Reshaping a minibinder for a UPF0102 protein

The starting design is an 88-residue helical minibinder modelled against UPF0102 protein COW06_02450, from unclassified Candidatus Gracilibacteria. All structures and outcomes here are computed rather than measured, so every statement about binding is a prediction.

Target sequence: MTLSSRTVGDKAELLAIDYLQKHDYEIIETNFVASKGGEVDIIAKKDGITVFFEVKYRSSESYGSAVETFSRTKKRRFLFAVRWYCMKQKIKEESVRIDFIAIQKMPTSHRLTHFKNVEMN

Starting design: DEEEELIAEFEALYREVLEEERRADAASEDDDAGLPVDEFSRDILRRLAAFFEKVERRGADSVLDRLARQGDGPFVLSLIEAAAFVLQ

Predicted starting complex, target first:
């Protein structure tokens, strides 16, 4: 595993990587940071498509502001980092997908929801 | 009242989300792992995004917190996060 020598940011990313590898995604890079700001949690490839993942972890606490959760600020920086990566790696826009992975902590396990192709055109 | 109408509208969308989740799980590795996000799934995410934007636009923010407390709150919060990614 190419990730054995890297620090994976937190437990959520480890769970997401395990899920993705079991579903035949090739992990290319984790915790990519664009030089002008913005981050992508996981970059992977499947069936010739480069997929950029945002991973969100939520504890069993149900008290987060739903209004604050709806904030869009983080999305704008994410998309900047995606475009930066594609430019440097010369990846065509039609070969790109953006996915969202939500991980919820449960009393004895975790629940993972994979939202595919959440990019807005 | 306006908030109850918004709640009912969300409940209809939520049923569609759950139906898609069940269909995607049954498909296993056919490109629909987890909650579906194919062309069909993207339409539901767009409708959710439009709904949450409407709630925000009307100043009905209390509705979002009410939705998160009903049913499967953590999953509803995940839907809100995914919808936020859809909106520019």
């Amino acid at each position: 595993m190419t990730l054995s020598s890297r620090t994976v940011g937190d437990k959520a990313e480890l769970l997401a990587i395990d899920y993705l590898q079991k579903h035949d995604y090739e992990i290319i890079e984790t915790n990519f940071v664009a030089s002008k700001g913005g981050e992508v949690d996981i970059i992977a490839k499947k069936d010739g498509i480069t997929v950029f993942f945002e991973v969100k972890y939520r504890s069993s606490e149900s008290y987060g502001s739903a209004v604050e959760t709806f904030s869009r600020t983080k999305k704008r920086r994410f998309l900047f980092a995606v475009r930066w990566y594609c430019m440097k790696q010369k990846i065509k826009e039609e070969s790109v997908r953006i996915d969202f992975i939500a991980i919820q902590k449960m009393p004895t396990s975790h629940r993972l929801t994979h939202f595919k192709n959440v990019e807005m055109n | 009242d306006e908030e109850e109408e918004l709640i009912a509208e969300f409940e209809a969308l939520y049923r569609e989300v759950l139906e898609e989740e069940r269909r995607a799980d049954a498909a296993s590795e056919d490109d629909d792992a987890g909650l579906p996000v194919d062309e069909f799934s993207r339409d539901i995410l767009r409708r959710l995004a439009a709904f949450f934007e409407k709630v925000e636009r009307r100043g009905a923010d209390s509705v979002l917190d009410r939705l998160a407390r009903q049913g499967d709150g953590p999953f509803v919060l995940s839907l809100i996060e995914a919808a936020a990614f859809v909106l520019q």

The binder's fourth helix lies across the target's strands, near Phe100 and Phe115, and beside a target helix carrying Ala66, Thr69 and Phe70. Its second and third helices add contacts alongside, and acidic side chains pair with the target's Arg58, Arg72 and Arg111. Each trial makes swaps in the binder and is compared with the best design so far.

What do Pro74Glu and Leu79Tyr do to the fourth helix? Pro74 rests on the target's Gln104, and Leu79 on its Phe115. The variant ranks far worse and is dropped. The model cannot place it reliably; tyrosine may crowd Phe115, or the helix may miss the rigid proline near its start.

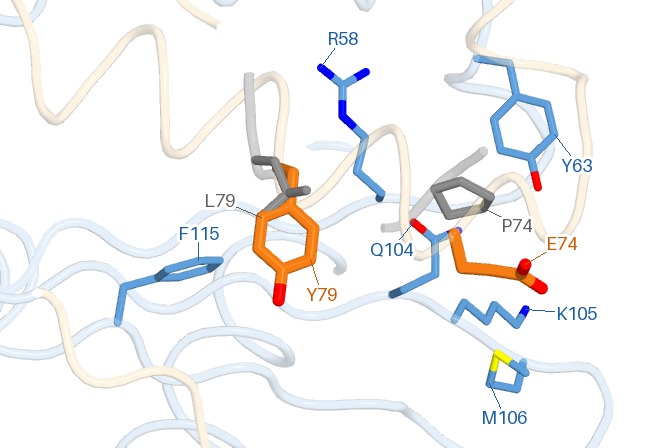
Pro74Glu and Leu79Tyr near the target's Gln104 and Phe115, with old side chains gray, new ones orange and target residues blue. These views use one predicted model apiece and draw its polar contacts as dashes; some don't hold up in repeat predictions, and the text doesn't count them.

How do Arg42Pro and Ser78Thr fare? Arg42 hydrogen-bonds to the backbone of the target's Glu119, while Ser78 grazes its Ala102 and Phe115. The ranking is about the same, so neither is kept. Pro42 rests on the target's Asn117 and Thr78 makes only light contact, suggesting that the lost hydrogen bond is dispensable.

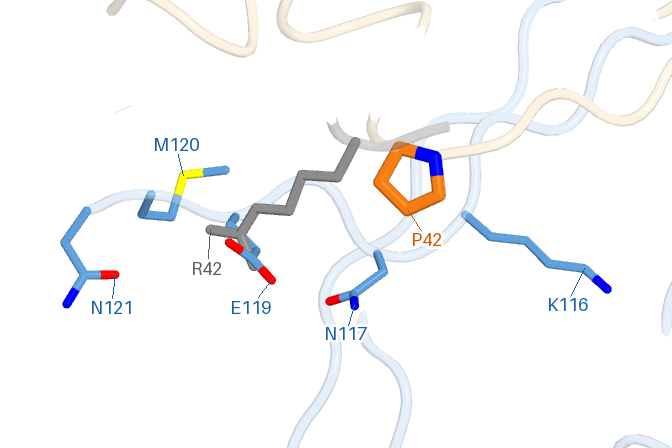
Arg42Pro beside the target's Asn117 and Glu119.

What about the polar pair Ala84Gln and Phe85Asn? Ala84 touches the target's Phe70, and Phe85 sits among its Glu54, Lys75, Phe78, Phe100 and Val118. These swaps are predicted to impair binding severely and are discarded. No dependable pose emerges, plausibly because amides are poor replacements for hydrocarbon against aromatic rings.

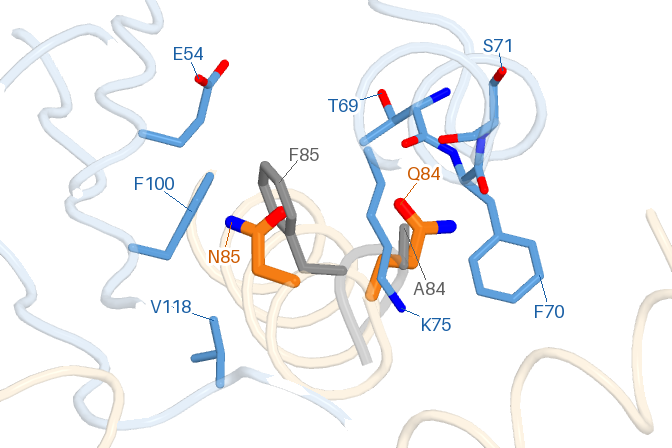
Phe85Asn and Ala84Gln laid onto the earlier pose, near the target's Phe70, Lys75 and Phe100.

What follows from Arg46Asn with Ile80Thr? Arg46 only brushes the target's Asn121, whereas Ile80 lies against its Thr69 and Phe70. By the model, this variant is far less likely to bind, and it is set aside. Its placement is uncertain, but the smaller, more polar threonine may cover Phe70 poorly.

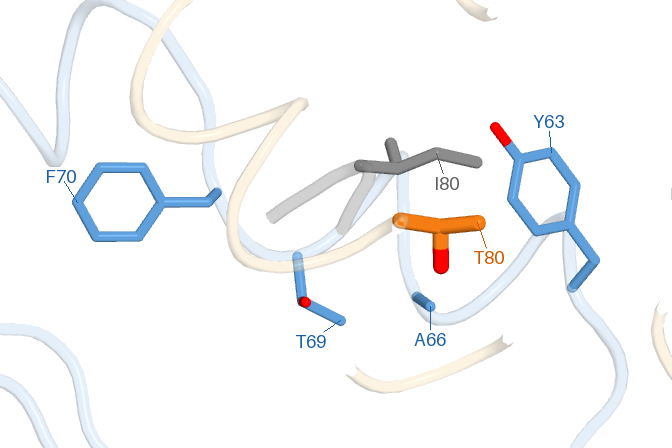
Ile80Thr near the target's Ala66, Thr69 and Phe70.

And Ile80Gly with Ala82Glu? Ile80 meets the target's Thr69 and Phe70, and Ala82 faces its Phe100 and Phe115. The pair is expected to hurt greatly and is not kept. Without a trustworthy pose, either swap could be responsible: glycine removes packing and loosens helices, while glutamate would push a charge against two rings.

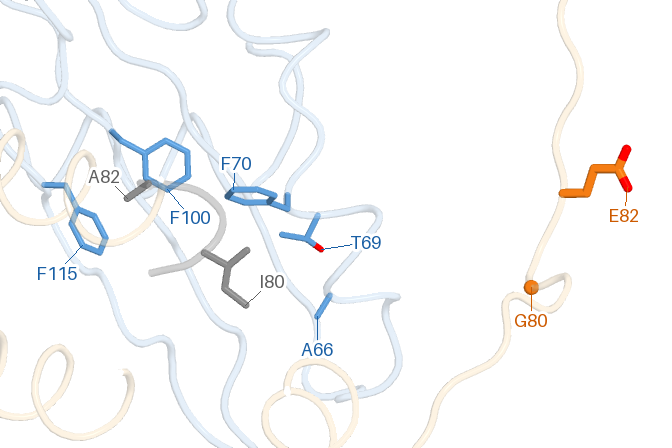
Ala82Glu and Ile80Gly laid onto the earlier pose, near the target's Phe70, Phe100 and Phe115.

How does the site respond to Phe85Arg and Val86Phe? Phe85 occupies the pocket by the target's Phe100; Val86 touches its Met120 and bonds through the backbone to its Lys75. The design ranks much worse and is abandoned. No convincing complex forms in the model, perhaps because arginine brings charge into a largely greasy pocket, or because position 86 lacks room for a ring.

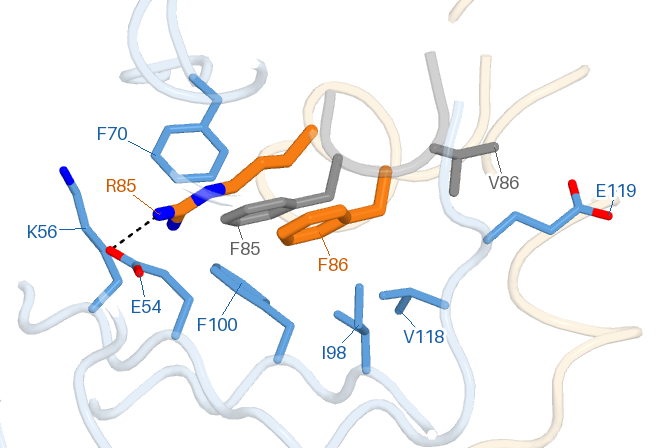
Phe85Arg and Val86Phe near the target's Glu54, Phe100 and Val118.

What happens with Leu64Lys and Phe85Val? Leu64 covers the target's Ala66 and Val67, and Phe85 reaches its Phe78 and Phe100. Predicted binding is impaired, so the starting design stays. The pose is again unreliable. Valine is hydrophobic but may be too short for the pocket, and lysine adds charge at a nonpolar contact.

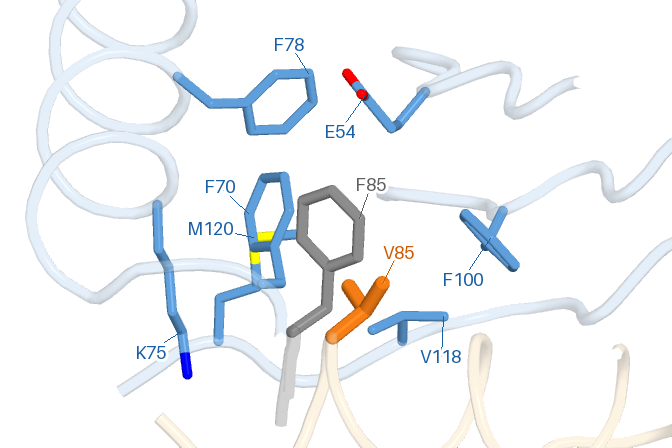
Phe85Val near the target's Phe78, Phe100 and Val118.

Where do Glu56Gln and Ala82Val lead? Glu56 touches the target's Phe70 and forms a salt bridge with its Arg72, while Ala82 meets its Phe100 and Phe115. The ranking hardly moves, and neither is retained. Gln56 loses the bridge but stays on Phe70, and Val82 meets both rings, so a slightly larger nonpolar group seems to fit.

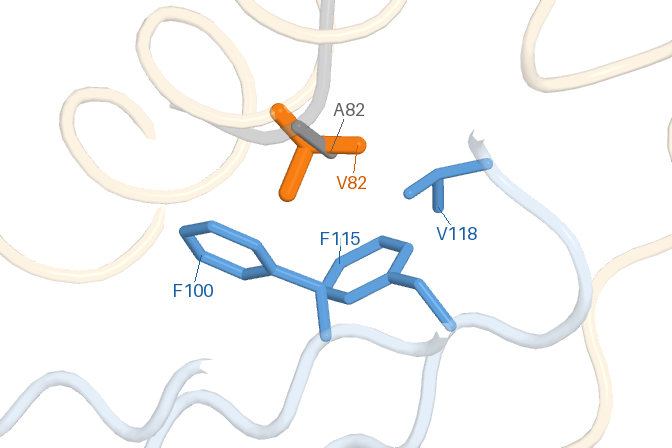
Ala82Val beside the target's Phe100 and Phe115.

What comes of Pro36Arg with Ser78Thr? Pro36 has no consistent target contact, and Ser78 skims the target's Ala102 and Phe115. This ranks better and becomes the best design so far. The backbones of Arg36 and nearby Gly34 now hydrogen-bond to a target strand, Arg36 at His110 and Leu112 and Gly34 at His110, while Thr78 settles on the target's Ala102. Proline has no backbone NH to donate, so replacing it probably permits strand pairing, even though arginine lands beside the target's like-charged Arg111. Neither swap is tested alone, however.

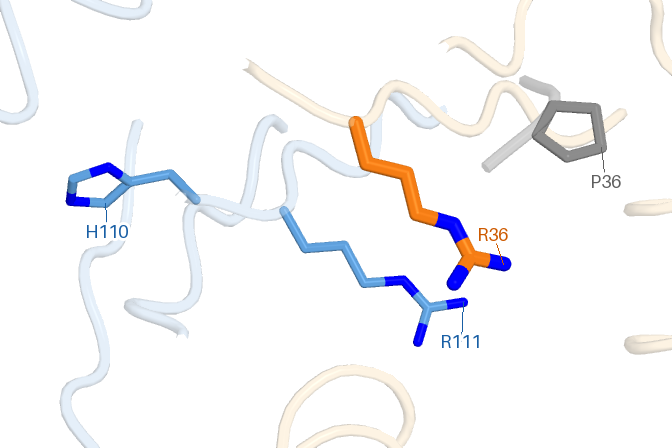
Pro36Arg by the target's His110 and Arg111, with the old binder laid onto the new pose.

How do Asp38Glu, Phe52Leu, Glu56Met and Phe85Met work together? Asp38 pairs with the target's Arg111, Phe52 and Glu56 flank its Phe70, Glu56 now bridges to its Lys74, and Phe85 fills the pocket. The set is expected to hurt and is dropped. Glu38 keeps its salt bridge, but Leu52 and Met56 leave Phe70, and Met85 loses several pocket contacts, including the target's Phe78. Thinner packing at both patches is the likely cost.

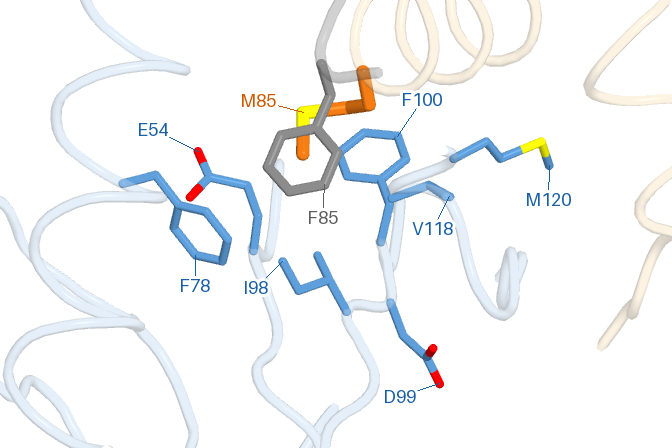
Phe85Met among the target's Phe78, Phe100 and Val118.

What is the effect of Ala68Arg, Glu81Asp, Val86Lys and Gln88Asn? Ala68 grazes the target's Ala66, Glu81 bridges to its Arg58, Val86 lightly touches its tail from Val118 to Asn121, and Gln88 meets its Lys74, Phe78, Arg76 and Met120. The model finds this variant more likely to bind, and all four swaps carry forward. Lys86 hydrogen-bonds to the target's Glu119 and Asn121, and Asn88 to the backbone of its Lys75 and Arg76. Asp81 keeps the bridge, while Arg68 makes little contact. The added polar bonds may explain the gain, though no swap is isolated.

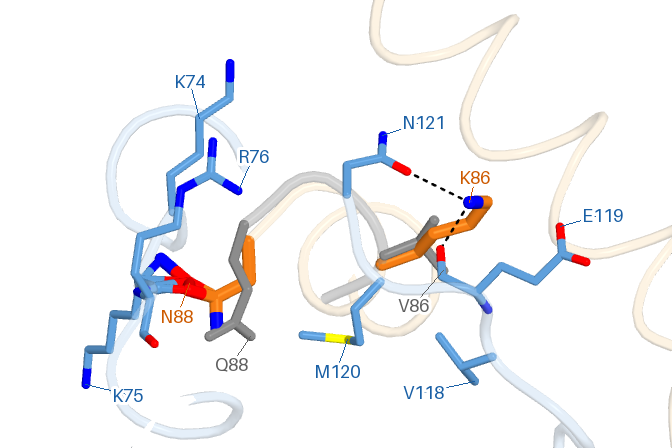
Gln88Asn and Val86Lys near the target's Lys75, Arg76, Glu119 and Asn121.

What do Leu77Gln and Lys86Gln change? Leu77 lies on the target's Tyr63 and Ala66, and Lys86 bonds to its Glu119 and Asn121. They are predicted to improve binding, and both are kept. Gln77 lies against the target's Arg58 and Tyr63. Gln86 gives up Asn121 but bonds to both the side chain and backbone of Glu119, and through its own backbone to the target's Lys75. Neutral amides, which both donate and accept hydrogen bonds, may suit these polar surroundings.

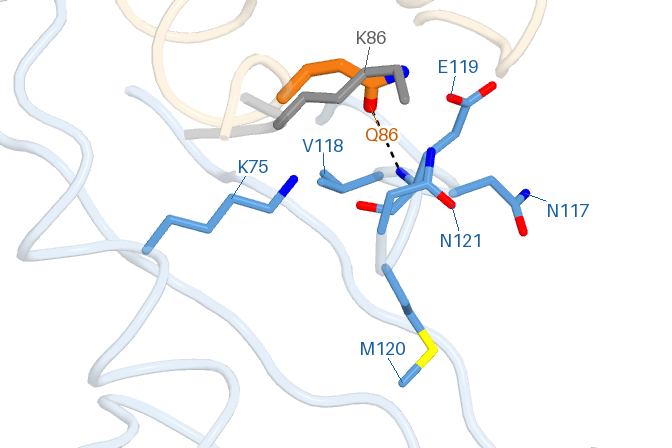
Lys86Gln near the target's Lys75, Val118 and Glu119.

How about Asp38Ile and Asp61Glu? Asp38 bridges to the target's Arg111 and pairs by backbone with its Leu112 and His114; Asp61 bonds to the backbone of its Ala66. The variant ranks worse and is discarded. Glu61 keeps its contacts and Ile38 preserves the backbone pairing, so the missing salt bridge is a plausible cause.

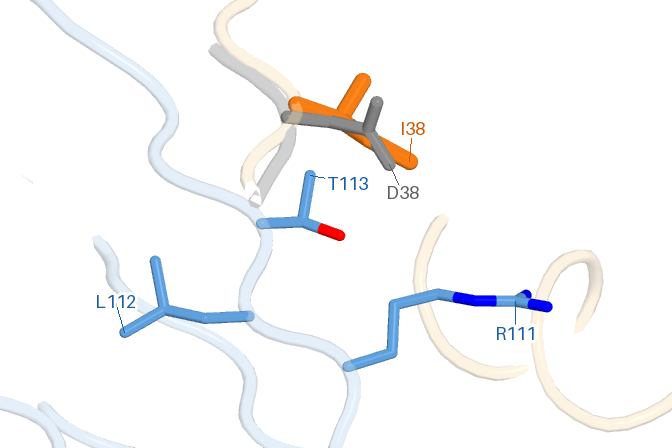
Asp38Ile beside the target's Arg111, Leu112 and Thr113.

What results from Leu35Tyr, Arg36Ile, Ala60Pro and Phe85Tyr? Leu35 and Arg36 run along the target's His110 to Leu112, Ala60 brushes its Ala66, and Phe85 sits in the pocket. Binding is predicted to suffer, so none is adopted. Tyr35 reaches the target's Asp18 and Tyr19, Ile36 keeps the strand pairing, Pro60 loses touch, and Tyr85 retains the pocket contacts. These contacts do not clearly explain the decline; a buried hydroxyl or a proline in the third helix could contribute.

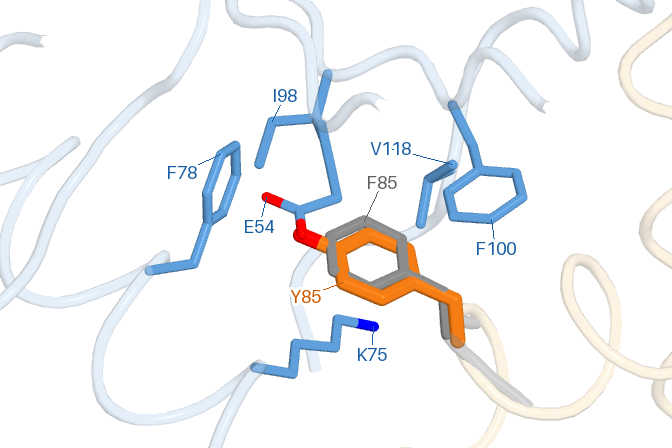
Phe85Tyr among the target's Glu54, Phe78 and Phe100.

What do Phe40Ile and Arg42Pro bring? Phe40 covers the target's Thr113 and Phe115 and pairs by backbone with its His114 and Lys116; Arg42 leans on its Asn117. The ranking is essentially unchanged, and the best design so far stands. Ile40 holds only His114 and Phe115, while Pro42 still meets Asn117, so this end of the strand appears tolerant.

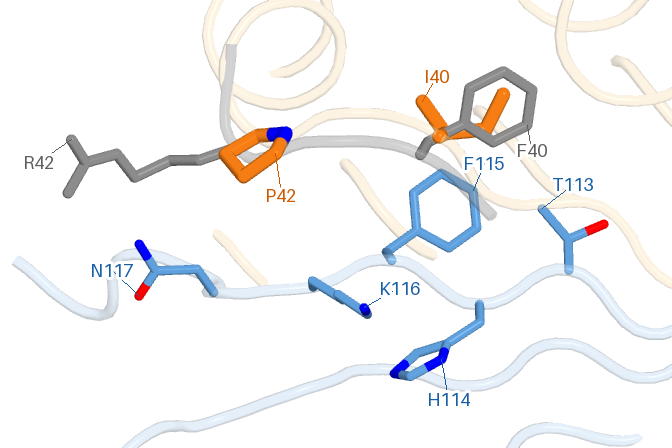
Phe40Ile and Arg42Pro along the target's Thr113 to Asn117.

What happens when Ala82Met accompanies Phe85Ala? Both old side chains touch the target's Phe100, with Ala82 also on its Phe115 and Phe85 on its Phe78 and Val118. The variant ranks far worse and is dropped. The binder shifts: Met82 spreads to the target's Lys56 and Ala102, Ala85 loses most pocket contacts, and binder residues 52 and 56 leave the target's Phe70. Extra bulk at 82 apparently cannot replace the ring at 85.

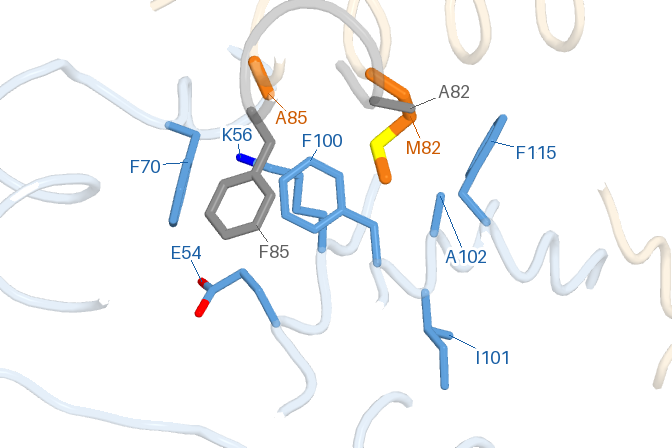
Phe85Ala and Ala82Met near the target's Phe70, Phe100 and Phe115.

The overall best design carries Pro36Arg, Ala68Arg, Leu77Gln, Ser78Thr, Glu81Asp, Val86Gln and Gln88Asn. It ranks far better than the start, and its interface is predicted with confidence.

Final design: DEEEELIAEFEALYREVLEEERRADAASEDDDAGLRVDEFSRDILRRLAAFFEKVERRGADSVLDRLRRQGDGPFVQTLIDAAAFQLN

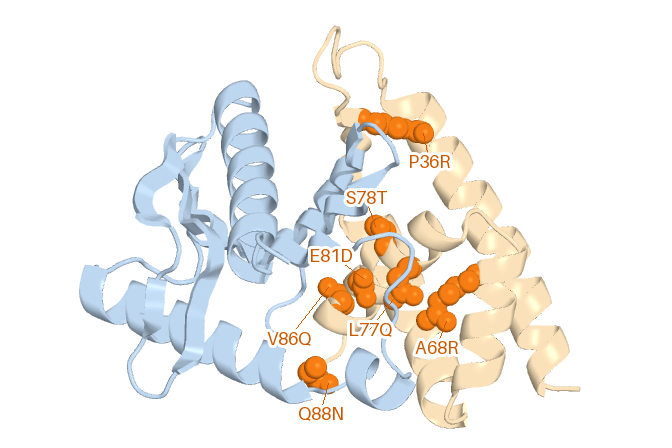
The final complex, target pale blue and binder pale orange, with side chains that differ from the start as orange spheres.

So what does this target want? The predictions favor a helix with phenylalanine at binder position 85, in the pocket by the target's Phe78, Phe100 and Val118. Every variant replacing it ranks worse, though each carries other swaps too. They also favor alanine or valine at 82, leucine at 79, isoleucine at 80, and Phe52 against the target's Phe70.

Beside that core, they favor a binder strand whose backbone pairs with the target's His110 to Lys116, with acids at 38 and 81 facing the target's Arg111 and Arg58. Polar amides appear to suit 77, 86 and 88, while 40 and 42 allow some variety. The predictions argue against proline at 36, shrinking the side chains at 80 or 85, and placing charged or polar groups in the aromatic core.